Student: The target is an ACP phosphodiesterase from Bacteroidota: MNYLAHIFLSFGDEKVAIGNVIADFVKGKKLNNYETDIRKGILIHREIDSFTDQHSLVRQGKRRLSAYRHYSGVIMDMYYDHLLAKNWSKYSDEPLQEFTSRYYRLFSDHRELIPDKANYLLYHMSRGDWLYNYQFEEGLHAALSGMAKRTPYESGMEHAITELKRDMDVLEEEFAVFFDEIIHHIHIFTAQLEAE

The starting design is a nanobody of 118 residues: QVQLVESGGGLVQAGGSLRLSCVVSGSVSGIFLMGWYRQAPGKQRELVAAIDSPDFVYYVDSVKGRFTISKDNAKKTVYLQMNSLKPEDTADYFCNLRAQSPKGPKVWGQGTQVTVSS

This is the structural model for those sequences.
């Protein structure tokens, strides 16, 4: 899963959300350089990725995307953020626009706690309103196209809208089961991280 | 204000059983996790068992098959059935309530001592 789901699975804890979005820029034991609640967010991000990568429904979805080879994981991550955004009212009483705007402000207000490479990403995410636009096929296509530009010439990820439309019914069913399971899993994992 | 009251601790012989109870007083809305933590002298507090719903439970490996967590929503009570107790289970046991919302309650009980004699 990608940034929208990671922010959601921080369950409204602001410092955990910061840790969750910066985790890809924090390698190994460098998480120890961060305050406790940001460090928890980094650990939660890693647990989200581990649970997602091991999940049988996610693996089934990747097999349907075998033509994309090693990009199938990134595409599935974007499909799941799209499905979360599209079905947002099932998971939150807060409107998606209010949720995304609040977290853009949060990240902007905490720039000094965030690595420079992450600040660059989050700035463009905010200016482009990426998280809100994930609910639309056009927004998903734009995100996939942006990621395709990071690879030389041949990813084909911008075409993955075709497989989204082909597989929509099964993806909706798989996502609903998967996302309910990961919500409970991360809730328990957060409790495991609580020390005195 | 939400409060947790534990009971059921005490002294027991190895191989014996105890049932811990945690009663929630006050109002809690929304989704919340109930857990039992334990802390032995000189050790860090560890999560022993947790329950979100009947289908979503956690046990630390050392207690799997011996301990059972359950929740009675009507009575606002969480139980920890502790069977086949070992001296290594000797600790203070703490009930914890954690709301999913960061504005919701995150509450500890006072603890109940469990002592397992060899």
């Amino acid at each position: 899963m990608n940034y929208l789901a990671h922010i959601f699975l921080s369950f409204g804890d602001e410092k955990v959300a910061i840790g969750n979005v910066i985790a890809d820029f924090v390698k190994g034991k460098k998480l120890n350089n961060y305050e406790t609640d940001i460090r928890k967010g980094i650990l939660i991000h890693r647990e989200i990725d581990s649970f997602t990568d091991q999940h049988s429904l996610v693996r089934q979805g990747k097999r349907r995307l075998s033509a994309y080879r090693h990009y199938s994981g990134v595409i599935m991550d974007m499909y799941y953020d799209h499905l979360l955004a599209k079905n947002w009212s099932k998971y939150s009483d807060e409107p998606l626009q209010e949720f995304t705007s609040r977290y853009y402000r949060l990240f902007s207000d905490h720039r000094e706690l965030i690595p420079d490479k992450a600040n660059y990403l989050l700035y463009h995410m905010s200016r482009g309103d990426w998280l809100y636009n994930y609910q639309f096929e056009e927004g998903l296509h734009a995100a996939l196209s942006g990621m395709a530009k990071r690879t030389p010439y041949e990813s084909g990820m911008e075409h993955a809208i075709t497989e989204l439309k082909r597989d929509m019914d099964v993806l909706e069913e798989e996502f609903a089961v998967f996302f309910d399971e990961i919500i409970h899993h991360i809730h328990i994992f957060t409790a495991q991280l609580e020390a005195e | 204000q939400v409060q947790l009251v534990e009971s059921g601790g005490g002294l027991v012989q190895a191989g014996g059983s105890l049932r811990l109870s945690c009663v929630v007083s006050g109002s809690v809305s929304g989704i919340f996790l109930m857990g039992w933590y334990r802390q032995a002298p000189g050790k860090q507090r560890e999560l022993v068992a947790a329950i979100d719903s009947p289908d979503f439970v956690y046990y630390v490996d050392s207690v799997k098959g011996r301990f059972t967590i359950s929740k009675d929503n009507a009575k606002k009570t969480v139980y920890l059935q502790m069977n086949s107790l070992k001296p290594e289970d000797t600790a203070d046991y703490f009930c914890n309530l954690r709301a999913q919302s960061p504005k919701g309650p995150k509450v500890w009980g006072q603890g109940t001592q469990v002592t397992v004699s060899s």

How does it sit on the target?

Tutor: Every structure and outcome here is a computed prediction, not a laboratory measurement. Numbering runs sequentially along each chain, without an antibody scheme.

The nanobody lies mainly along a helical stretch near the target's C-terminus. From CDR1, L33 rests on target H187 and I188. From CDR2, D52 hydrogen-bonds to target H184 and H187, with F56 and Y58 packing nearby. Framework residues Y37 and L47 meet target A191. In CDR3, R98 and K106 form salt bridges with target E194, while Q100 and P102 reach a target loop at F11 and G12.

Student: Each trial makes one replacement in the parent, the best design so far. Is G104N predicted to strengthen or weaken binding?

Tutor: To strengthen it, so this variant becomes the parent. Neither residue at this CDR3 position touches the target steadily. Elsewhere, binder I31 gains target I183 and binder Q100 gains target F8, while binder F56 and P102 let go of target E181 and G12, respectively. Replacing a flexible glycine may resettle the loop.

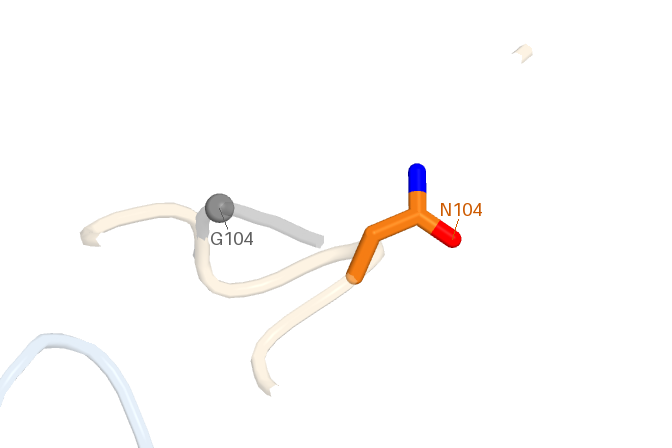
G104N, with the old binder overlaid on the new pose, the old residue gray and the new orange; target residues, blue in close-ups, are too distant to appear. Only one of the repeated predictions is pictured each time, with dashes for its possible hydrogen bonds; a bond that most other predictions lack is treated as absent in the text.

Student: How does R98M affect the bound state?

Tutor: It is predicted to destabilise it greatly. The parent's arginine lies against target T190 and A191 and pairs with E194. Methionine yields no reliable pose to inspect, but losing the positive charge is a plausible cause.

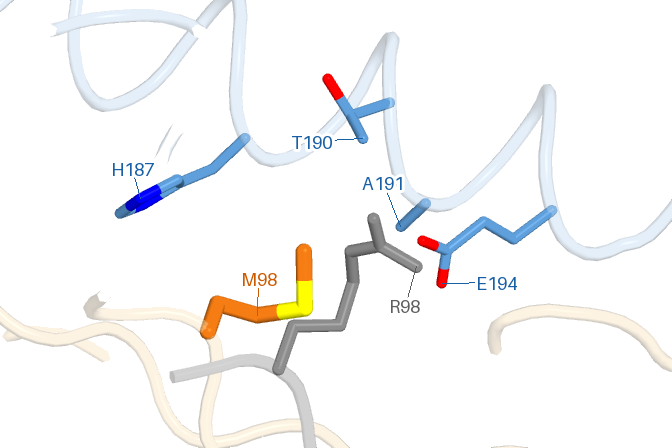
R98M, with target H187, T190, A191 and E194.

Student: With K106I, would the binder hold on more firmly?

Tutor: No, less firmly, by prediction. Isoleucine still touches target E194 but cannot reproduce lysine's salt bridge. That glutamate seems to need an opposite charge more than a hydrophobic neighbour.

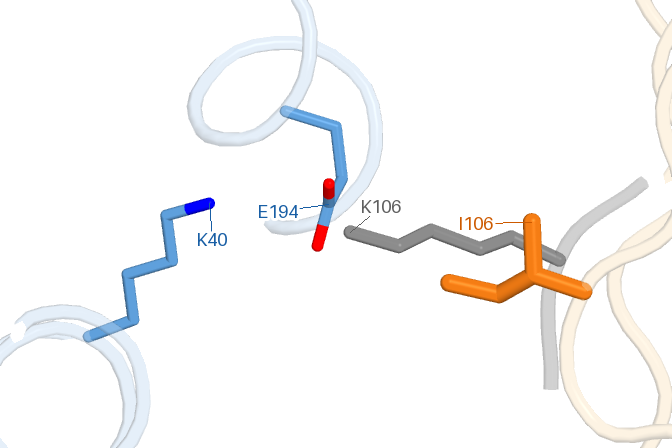
K106I, with target K40 and E194.

Student: Would you keep Y58I or drop it?

Tutor: Drop it; predicted binding suffers. Tyrosine rests on target I188 and Q192 and hydrogen-bonds to the latter. Isoleucine retains only I188, and binder R98 slips off target A191. The shorter, nonpolar side chain apparently does just part of tyrosine's job.

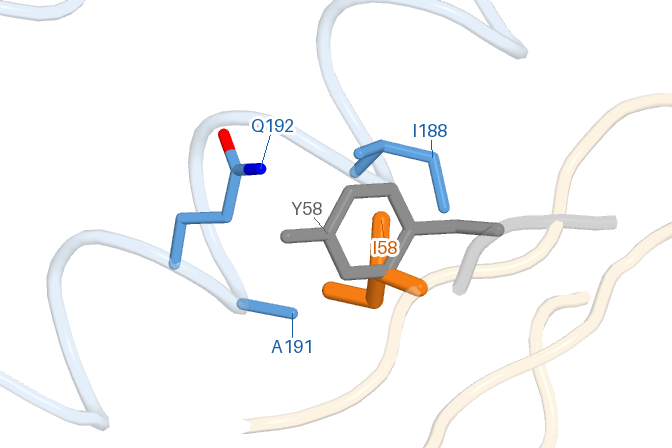
Y58I, with target I188, A191 and Q192.

Student: Is D52Y likely to harm binding?

Tutor: Yes, it is predicted to be very harmful. The small, acidic aspartate hydrogen-bonds to target H184 and H187. With tyrosine, the binder cannot be placed with confidence, perhaps because a bulky ring neither fits there nor replaces those bonds.

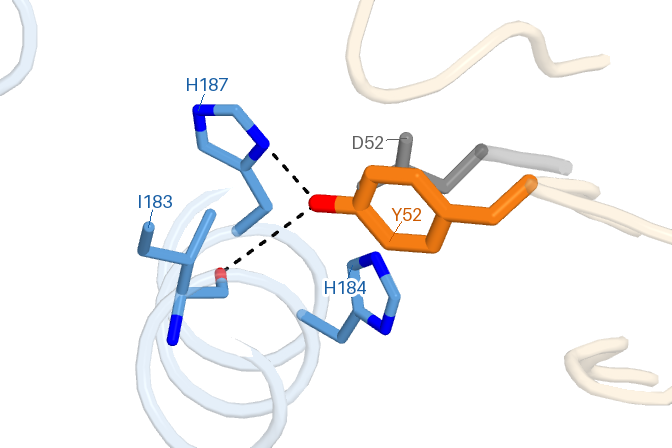
D52Y, with target I183, H184 and H187.

Student: Should S101L strengthen or weaken binding?

Tutor: It is predicted to weaken it. This CDR3 serine only grazes target G12, and leucine finds no lasting partner. The contacts do little to explain the decline.

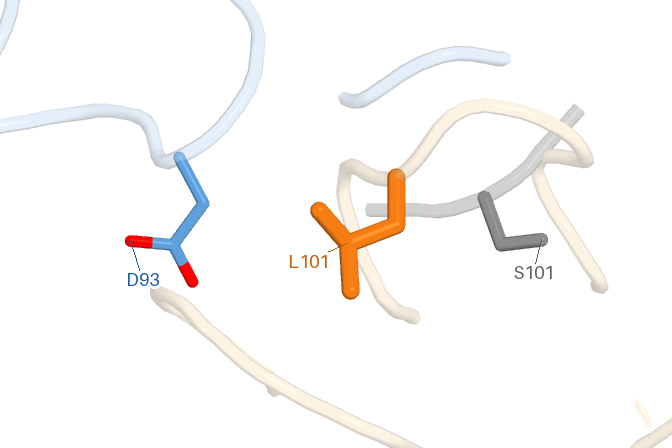
S101L, with target D93.

Student: What does F56M do to the bound state?

Tutor: It stabilises the modelled complex and joins G104N in the parent. Phenylalanine touches only target H184, whereas methionine also reaches D180 and E181. Binder L47 picks up target I188 as well. A flexible chain may follow the helix surface better than a rigid ring.

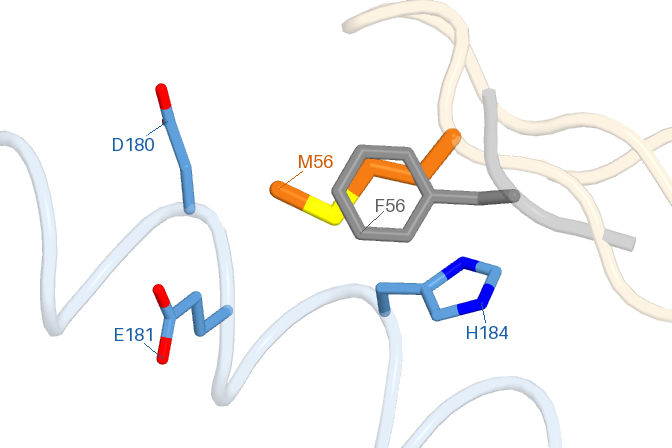
F56M, with target D180, E181 and H184.

Student: Would A50Y give a firmer hold?

Tutor: No, a far looser one is predicted. This CDR2 alanine just brushes target I188, and tyrosine presses on both H187 and I188. Binder L47 gains target A191, but CDR1 pays: G30, I31 and L33 lose their respective contacts with target D93, Y91 and I188. The ring probably crowds that loop aside.

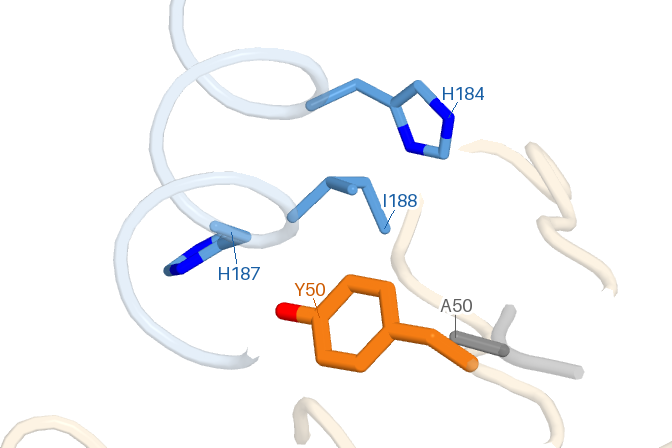
A50Y, with target H184, H187 and I188.

Student: Is F32Y one to keep or drop?

Tutor: Either way; computed binding hardly shifts, and the parent retains F32. Both rings only skim target H187 from CDR1. Binder Q100 gains a hydrogen bond to target F8 while binder G30 loses one to target D93, changes that may cancel.

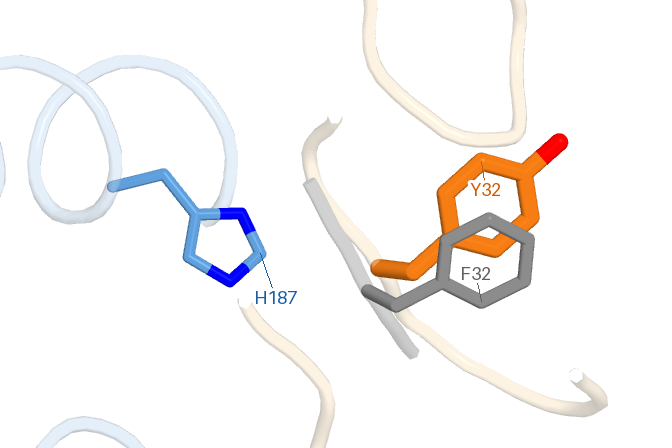
F32Y, with target H187.

Student: Is Y58L likely to be harmful?

Tutor: Yes, weaker binding is expected. Leucine preserves the contact with target I188 but cannot hydrogen-bond to Q192. Other contacts come and go, though that missing bond, also absent with isoleucine, is the likely common cause.

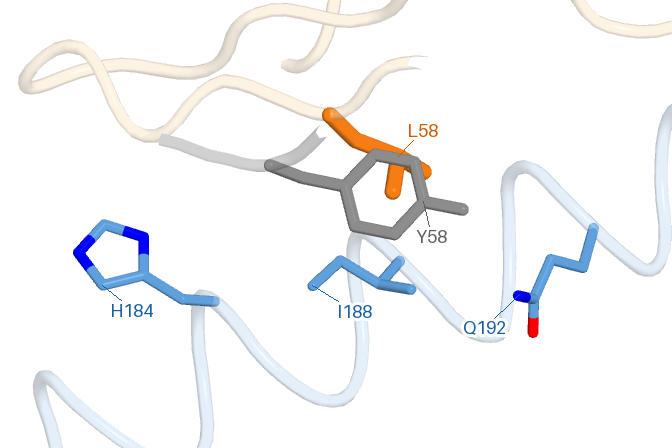
Y58L, with target H184, I188 and Q192.

Student: Does P54L strengthen or weaken predicted binding?

Tutor: It strengthens it greatly in the prediction and is carried into the parent. This CDR2 proline has no steady partner, while leucine settles against target D180. Binder I31 and Q100 gain contacts with target F8, and binder Y37 with target A191, though a few others lapse. Both leucine's reach and release from proline's backbone constraint could contribute.

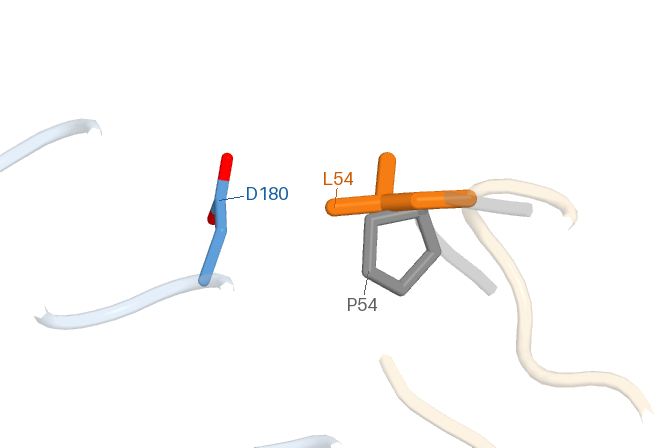
P54L, with target D180.

Student: How would you characterise the effect of M56R on the bound state?

Tutor: The modelled complex is destabilised. Arginine retains methionine's contacts with target D180 and H184 and adds a hydrogen bond to the D180 backbone, while binder P105 gains target D13. However, binder L54 loses target D180, so arginine may displace a useful neighbour. Nearby acidic residues do not guarantee that a positive charge helps.

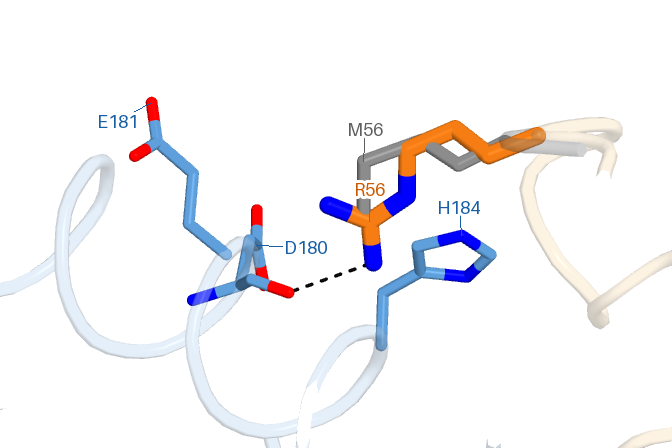
M56R, with target D180, E181 and H184.

Student: Would Y58L hold more firmly on this parent, which includes L54?

Tutor: No, far less firmly, by prediction. Tyrosine still spans target I188 and Q192, and with leucine no trustworthy pose emerges. The penalty is larger than before, suggesting that a replacement's cost depends on the surrounding sequence.

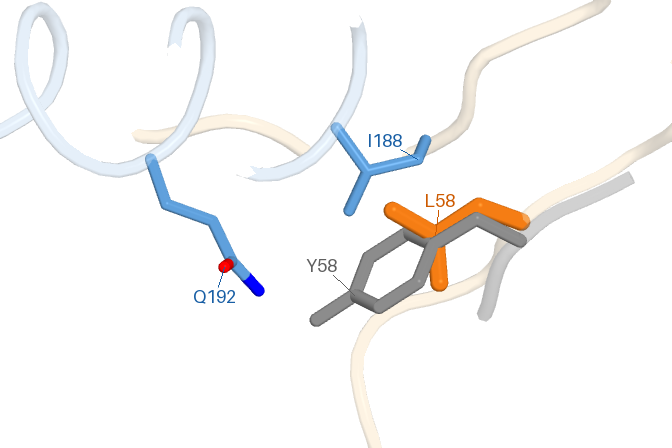
Y58L, with target I188 and Q192.

Student: Would you keep or drop M56H?

Tutor: Drop it; modelled binding suffers. Histidine stays on target H184 but misses D180. The backbone hydrogen bond from binder V57 to target H184 also goes, as does binder W108's contact with target E194. Like phenylalanine, this ring seems to lack methionine's adaptable reach.

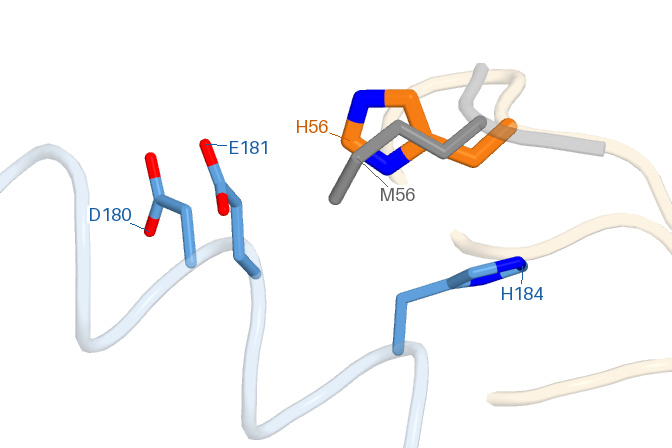
M56H, with target D180, E181 and H184.

Student: Is V57L likely to hurt binding?

Tutor: No, it is predicted to be about neutral, and V57 stays. Either CDR2 residue hydrogen-bonds to target H184 through its backbone, which may be why the swap matters little. Binder L47 regains target I188 without evident benefit.

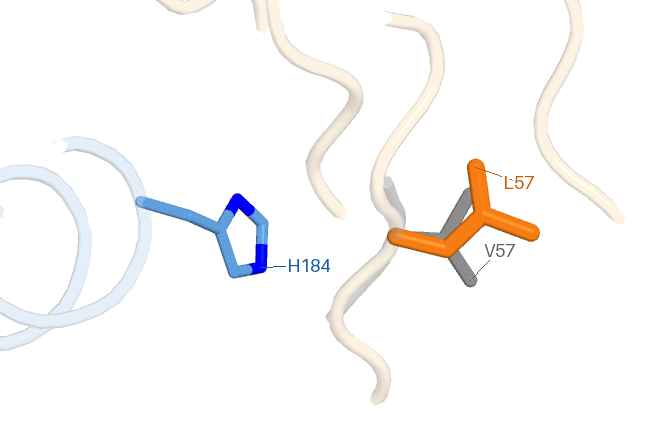
V57L, with target H184.

Student: Is I31M expected to strengthen or weaken binding?

Tutor: It is expected to weaken it. Isoleucine nestles among target F8, Y91 and I183. Methionine loses F8, and binder Q100 loses its hydrogen bond to that residue's backbone. A compact, branched shape appears to suit this hydrophobic patch better.

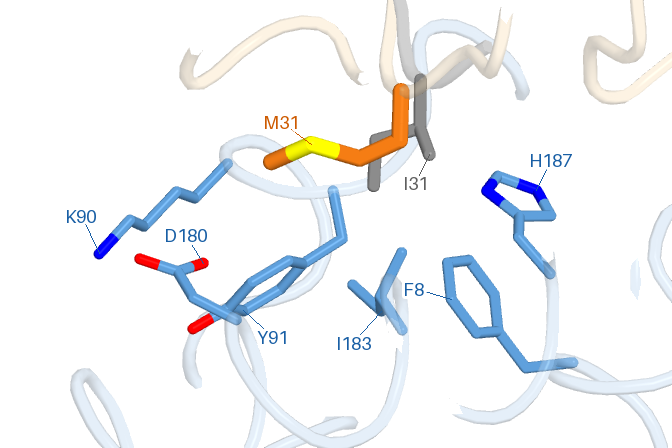
I31M, with target F8, K90, Y91, D180, I183 and H187.

Student: What is the impact of I31Q on the bound state?

Tutor: It is predicted to destabilise it. Glutamine holds on to target I183 but gives up F8 and Y91, plausibly because a polar amide is a poor match for that patch. At target E194, binder K106 gains packing and binder W108 loses it.

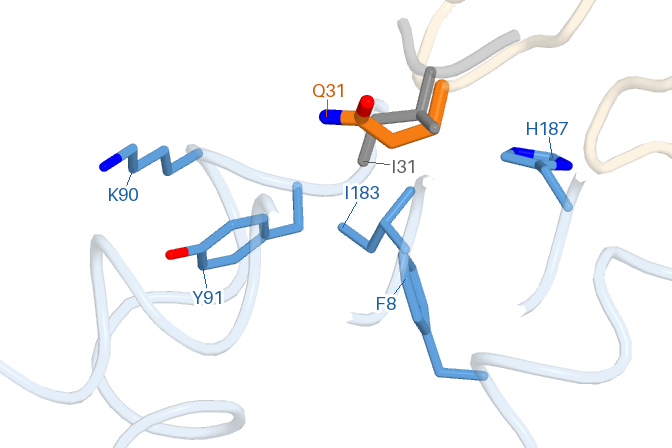
I31Q, with target F8, K90, Y91, I183 and H187.

Student: Which design ranks best overall?

Tutor: The one carrying G104N, F56M and P54L: QVQLVESGGGLVQAGGSLRLSCVVSGSVSGIFLMGWYRQAPGKQRELVAAIDSLDMVYYVDSVKGRFTISKDNAKKTVYLQMNSLKPEDTADYFCNLRAQSPKNPKVWGQGTQVTVSS

It is predicted to bind far better than the start, and its interface is modelled with confidence.

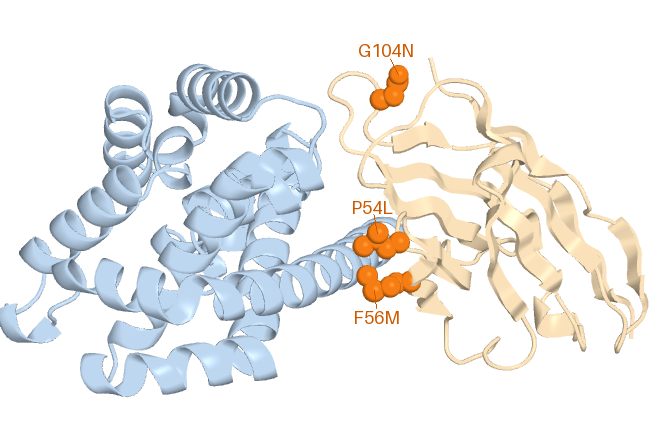
The whole final complex, with the target pale blue, the binder pale orange and the side chains changed by G104N, F56M and P54L as orange spheres.

Student: So what does this target want from a binder?

Tutor: The predictions favor covering its helical face from D180 to A195, with different chemistry along the way. Near target D180 and H184, they favor leucine at binder position 54 and a flexible, uncharged methionine at 56. In the middle, they favor the small, acidic binder D52 bonding to target H184, and binder Y58 packing against target I188 while bonding to Q192. Target E194 is best served by positive charges at binder positions 98 and 106. Alongside, the branched binder I31 suits target F8, Y91 and I183, and binder N104 seems to help indirectly.

They disfavor large rings at binder positions 50 and 52, rings or arginine at 56, aliphatic substitutes at 58, methionine or glutamine at 31, leucine at 101, and giving up either salt bridge to target E194.